Mutating a minibinder against a DUF4258 domain-containing protein

The starting design is a 66-residue helical minibinder that rests its first two helices against a mostly helical patch of a DUF4258 domain-containing protein from Pseudomonadota. All structures and binding changes described here come from computation, not measurement.

Target: MNMTSHARTRQSQRAVPPLIVDWLDRYGTREADGRGAEIVYFNKQSKRTLERDAGKRVVDLLGQYFDAYLVVEDEKVITVGHRYKRVRRA

Starting binder: MSIDEMIEILYGMLEHGNKRLAEDAAKQYLRYGNLSPEEREEFIRRFPEAREEVREIRRRRRQQQQ

In the middle of the interface, binder Ile9, Met13 and Leu21 cover a largely nonpolar surface that includes target Trp23, Ala54, Val58, Leu61 and Leu62. Binder His16 and Asn18 hydrogen bond to the target backbone at Arg52 and Asp53, while binder Glu8 and Asp24 form salt bridges with target Arg57 and Arg26. Farther along the second helix, binder Gln28 meets target Asp22, and binder Tyr32 meets target Pro18.

Relative to the start, the combination of Met1 to His, Glu8 to Phe and Asp24 to Glu makes a poorer predicted binder. His1 keeps target Pro17 but loses Tyr65, and Phe8 stays on target Leu61 but gives up the Arg57 salt bridge. Glu24 still pairs with target Arg26. Binder Met13 and Leu21 also come off target Trp23, so the cost cannot be assigned to one mutation.

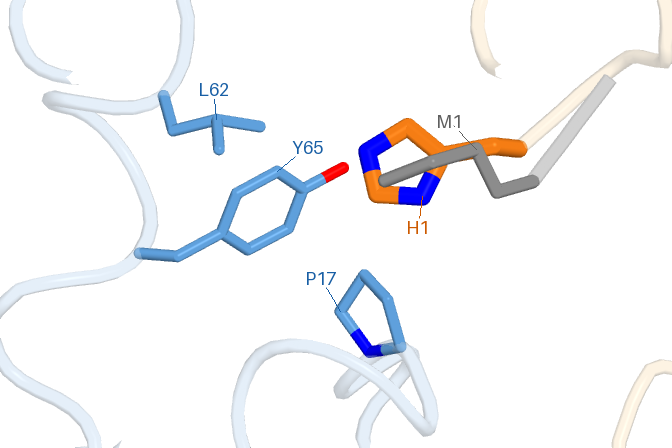
Binder Met1 to His, with the old side chain in gray, the new one in orange, and target Pro17, Leu62 and Tyr65 in blue. Only one of the repeated predictions is pictured each time, with dashes for its possible hydrogen bonds; the discussion ignores those that don't recur across predictions.

Glu8 to Gln, in the first helix, seems to leave predicted affinity intact. The neutral amide loses the salt bridge to target Arg57 and only grazes Leu61. That ion pair probably contributes little, as is common when water competes for both charges. The starting design is kept.

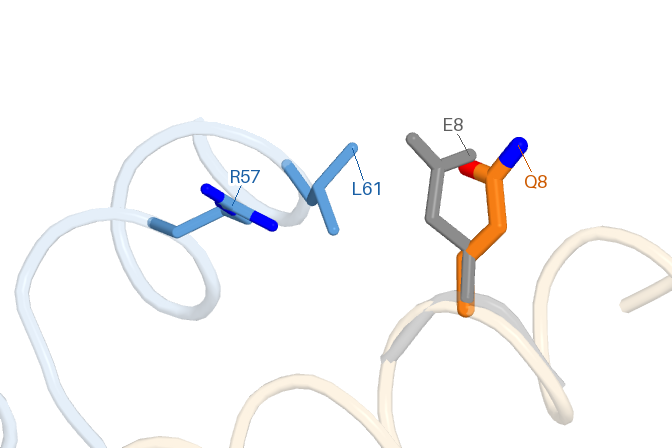
Binder Glu8 to Gln beside target Arg57 and Leu61.

The Gln28 to Asn variant is a stronger predicted binder than the start. Where glutamine lies against target Asp22, asparagine, one methylene shorter, sits on target Pro18 and hydrogen bonds to the backbone of Leu19. The better-placed amide appears to outweigh a lost contact between binder Ile9 and target Leu61. Asn28 is carried forward.

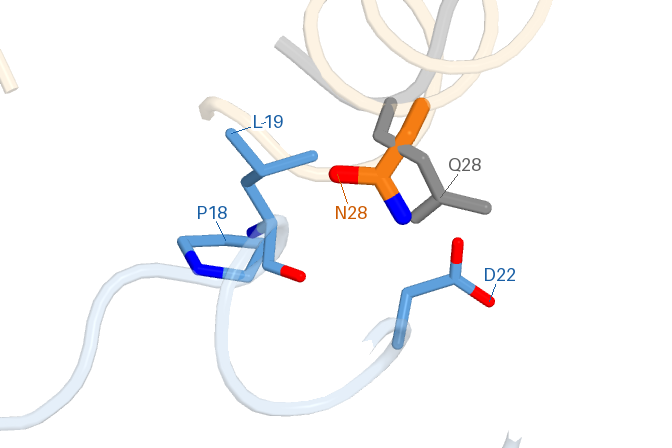
Binder Gln28 to Asn with target Pro18, Leu19 and Asp22.

With Asn28 to Glu, computed binding comes out far weaker than for the best design so far. The contacts with target Pro18 and Leu19 disappear, and the new carboxylate lands near target Asp22, where the like charges presumably repel. Binder Tyr32 picks up target Arg8, evidently without making up the difference.

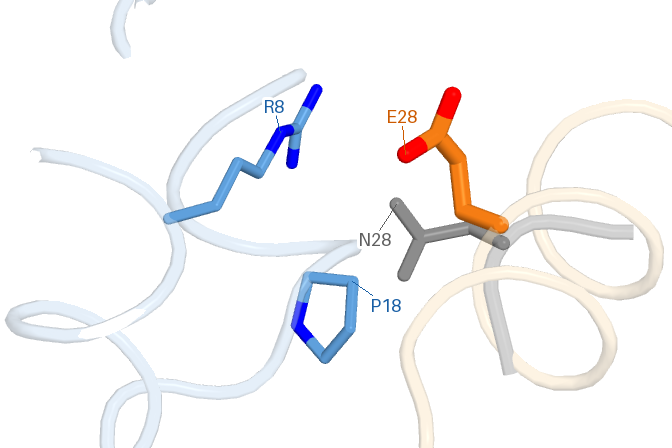
Binder Asn28 to Glu, with the old binder overlaid on the new pose, near target Arg8 and Pro18.

Per the model, His16 to Asn together with Pro48 to Ala probably boosts affinity. At the end of the first helix, Asn16 retains histidine's contacts with target Ala54 and Gly55 and its hydrogen bond to the Arg52 backbone, and adds another to the Asp53 backbone. Binder position 48, in the third helix, has no lasting target contact either way. The added bond is the likelier explanation, though the mutations are not tested separately. Both are kept.

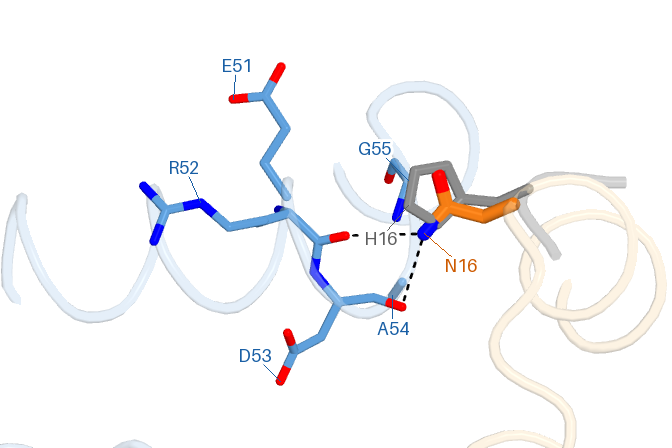
Binder His16 to Asn alongside the target stretch from Glu51 to Gly55.

Relative to the best design so far, Ile9 to Thr, Leu21 to Tyr and Tyr32 to Asp make a much poorer predicted binder. The modelled placement is too uncertain to read new contacts from. Beforehand, Ile9 touches target Leu62, Leu21 touches target Trp23, Asp53 and Ala54, and Tyr32 touches target Pro18. Making all three more polar while enlarging position 21 plausibly disrupts that packing.

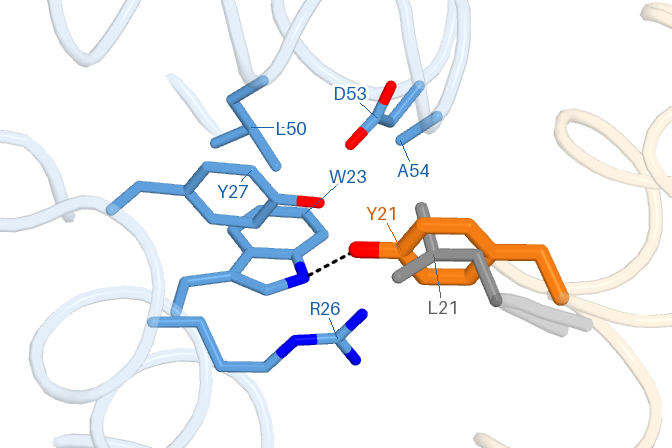
Binder Leu21 to Tyr among target Trp23, Arg26, Tyr27, Leu50, Asp53 and Ala54.

Leu21 to Ile plus Asn28 to His seems to diminish predicted affinity sharply. Ile21 reaches the same target residues as leucine, but His28 trades target Pro18 and the Leu19 hydrogen bond for contact with Asp22. Binder Asp24 also packs less against target Arg26. Position 28 shows the clearer loss, although isoleucine's branching near the backbone may also fit less well.

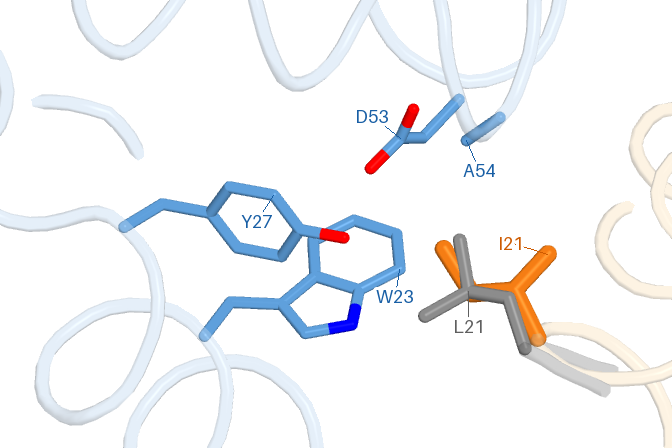
Binder Leu21 to Ile with target Trp23, Tyr27, Asp53 and Ala54.

The variant with Glu8 to Met, Ile9 to Pro and Asn28 to His is expected to bind far more weakly than the best design so far. Met8 keeps target Leu61 without the Arg57 salt bridge, and Pro9 shifts from target Leu62 to Leu19 and Leu61. His28 touches target Pro18 and Asp22 but lacks the backbone hydrogen bond, while binder Leu21 swaps target Trp23 for Tyr27. Proline, having no backbone NH, may also distort the first helix.

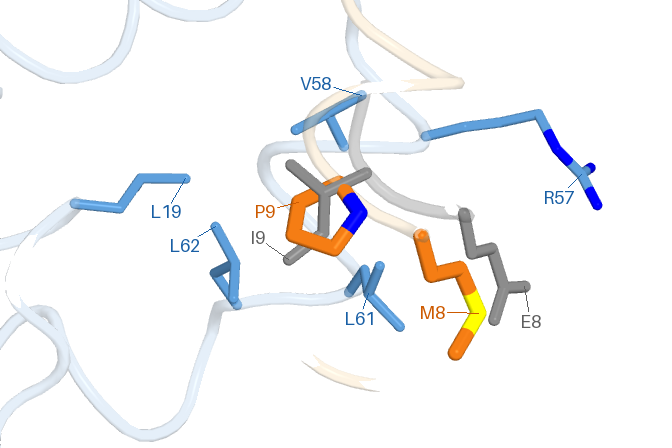
Binder Ile9 to Pro and Glu8 to Met with target Leu19, Arg57, Val58, Leu61 and Leu62.

With Gly12 to Pro, Met13 to Thr and Asn28 to Gln, modelled binding comes out much weaker. Pro12 presses against target Arg57 and Val58, where glycine makes hardly any contact. Thr13 keeps target Ala54 but loses Trp23 and Val58, and Gln28 returns to target Asp22. A proline within the helix is a reasonable suspect, but it is not isolated here.

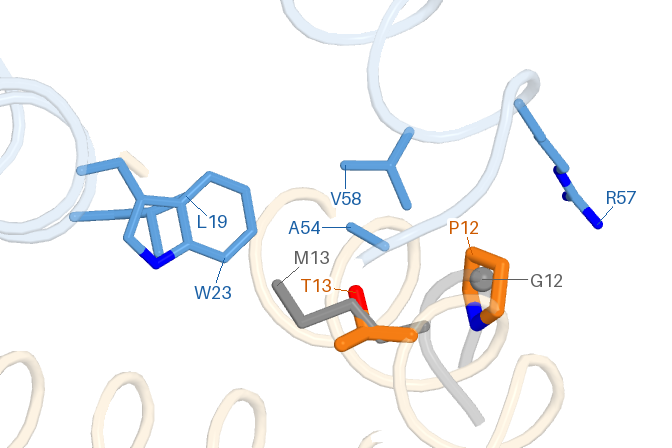
Binder Met13 to Thr and Gly12 to Pro with target Leu19, Trp23, Ala54, Arg57 and Val58.

Per the model, combining Met13 to Leu, Ala25 to Lys and Asn28 to Tyr probably lowers affinity a great deal. Leu13 exchanges target Val58 for Asp53. Lys25, replacing an alanine that only brushes target Leu19, reaches target Trp23 and forms a salt bridge with Asp22. Tyr28 hydrogen bonds to the target backbone at Pro18 instead of Leu19. The added bulk may shift the binder, since its Ile9 loses target Leu62 and its Asn16 loses the bond to target Arg52.

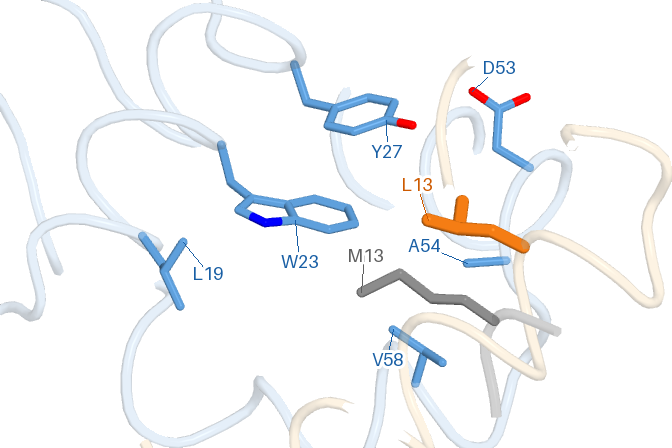
Binder Met13 to Leu among target Leu19, Trp23, Tyr27, Asp53, Ala54 and Val58.

Relative to the best design so far, Asn16 to Arg gives a poorer predicted binder. Arginine still lies against target Ala54 and Gly55 but forms neither backbone hydrogen bond, which suggests that this spot suits a compact polar group. The central packing also rearranges, with binder Ile9 gaining contacts as Met13 and Leu21 lose some.

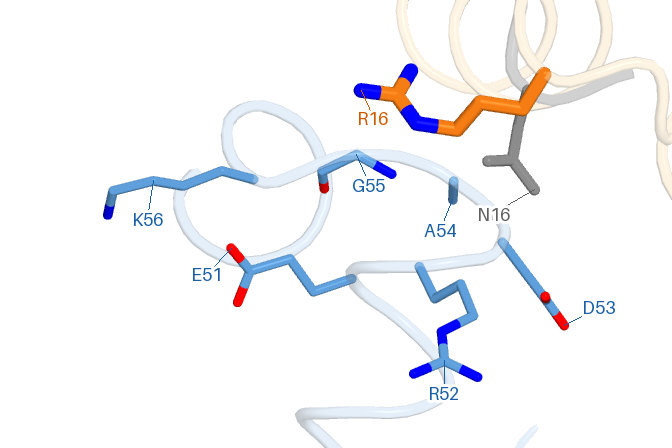
Binder Asn16 to Arg, with the old binder overlaid on the new pose, beside target Glu51 through Lys56.

Together, Ile9 to Pro, Leu21 to Met and Asp24 to Thr seem to diminish computed affinity. Pro9 stays on target Leu62 and Met21 adds target Tyr27, but Thr24 cannot keep the salt bridge to target Arg26. Binder Asn28, though unchanged, loses its hold on target Pro18 and Leu19. Either loss, or helix strain from the proline, could contribute.

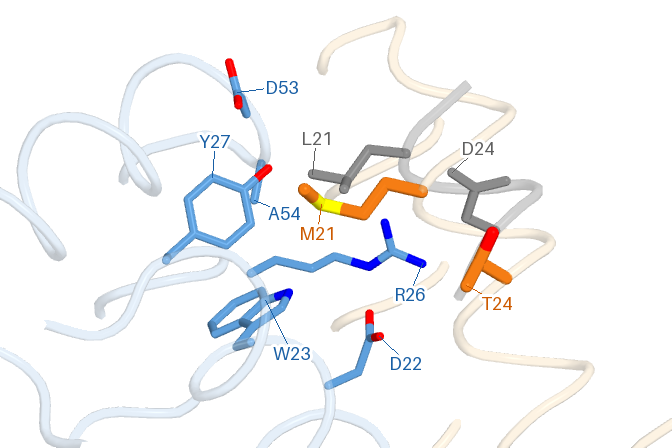
Binder Leu21 to Met and Asp24 to Thr with target Asp22, Trp23, Arg26, Tyr27, Asp53 and Ala54.

The variant with Met13 to Thr, Asp24 to Gln and Asn28 to Gln is about level with the best design so far in predicted binding. Thr13 touches only target Ala54, Gln24 replaces the salt bridge to target Arg26 with a hydrogen bond, and Gln28 gives up the backbone bond for target Asp22. Meanwhile, binder Met1 gains target Leu19 and Tyr65, and binder Met6 also reaches Leu19. This new nonpolar packing may offset the losses.

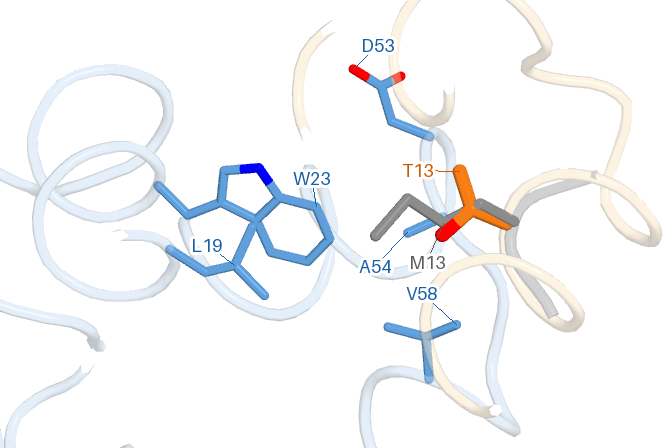
Binder Met13 to Thr with target Leu19, Trp23, Asp53, Ala54 and Val58.

With Met1 to Glu, predicted binding comes out about equal to the best design so far. In that design the binder's first residue rests only on target Pro17, and glutamate does the same, perhaps leaving its charge in solvent. Met1 stays.

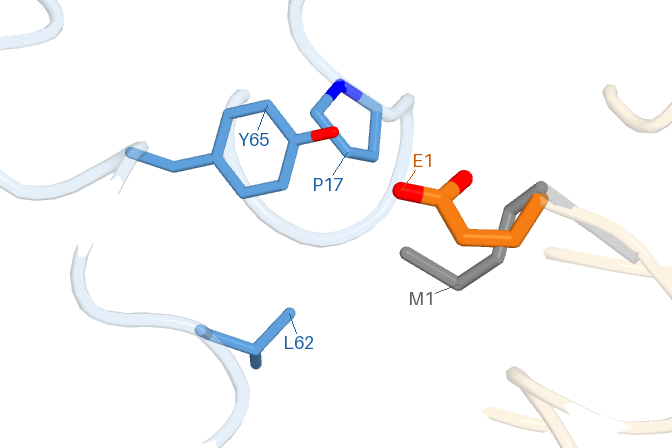
Binder Met1 to Glu near target Pro17, Leu62 and Tyr65.

Per the model, Met13 to Thr with Asn34 to Gly and Glu49 to Val probably boosts affinity. Thr13 gives up target Trp23 and Val58 but keeps Ala54, and once more binder Met1 and Met6 close onto target Leu19, with Met1 also reaching Tyr65. Binder positions 34, in a loop, and 49, in the third helix, make no persistent target contact before or after. The smaller threonine may let the first helix settle differently, but the other two mutations could matter through the fold. All three are carried forward.

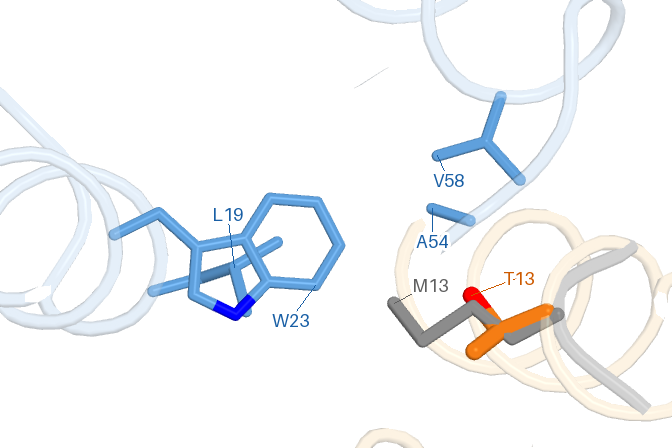
Binder Met13 to Thr beside target Leu19, Trp23, Ala54 and Val58.

Relative to this updated design, Asn28 to Glu makes a poorer predicted binder. As before, glutamate loses target Pro18 and the Leu19 hydrogen bond and puts a negative charge near target Asp22, so the same explanation probably applies.

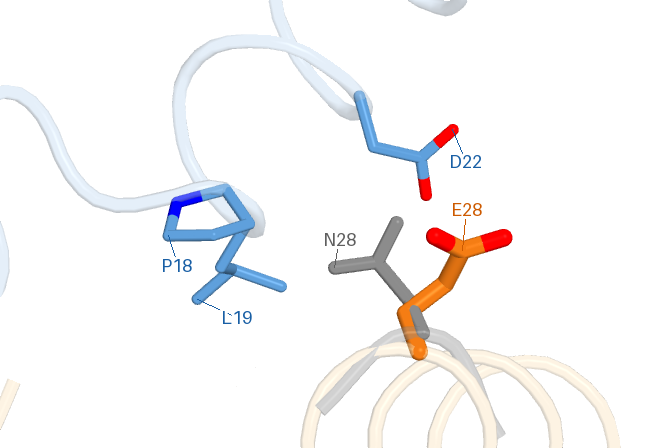
Binder Asn28 to Glu with target Pro18, Leu19 and Asp22.

The best design overall carries Met13 to Thr, His16 to Asn, Gln28 to Asn, Asn34 to Gly, Pro48 to Ala and Glu49 to Val. It is predicted to bind far better than the start, with a confidently modelled interface.

Final binder: MSIDEMIEILYGTLENGNKRLAEDAAKNYLRYGGLSPEEREEFIRRFAVAREEVREIRRRRRQQQQ

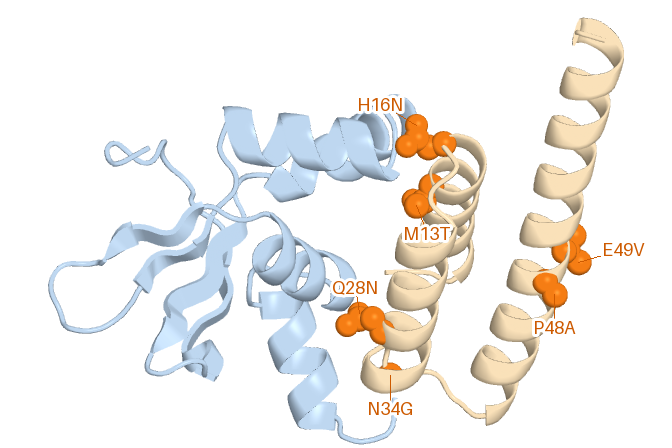
The final complex, with the target in pale blue, the binder in pale orange and the side chains that differ from the start as orange spheres.

Against this target, the predictions favor short amides that reach exposed backbone: binder Asn28 at target Leu19, binder Asn16 at target Arg52 and Asp53, and the unvaried binder Asn18 at target Asp53. Around them they favor nonpolar packing, with binder Met1, Met6 and Ile9 on target Leu19, binder Leu21 on target Trp23 and Ala54, and binder Tyr32 on target Pro18. A small threonine can serve at binder position 13. Binder Asp24 complements target Arg26, though glutamine is tolerated there in one combination, and the charge at binder position 8 looks dispensable.

The clearest things to avoid are glutamate at binder position 28, next to target Asp22, and arginine at binder position 16. Aromatic rings at position 28 and prolines within the first helix also consistently accompany weaker predicted binding, although they appear only alongside other mutations.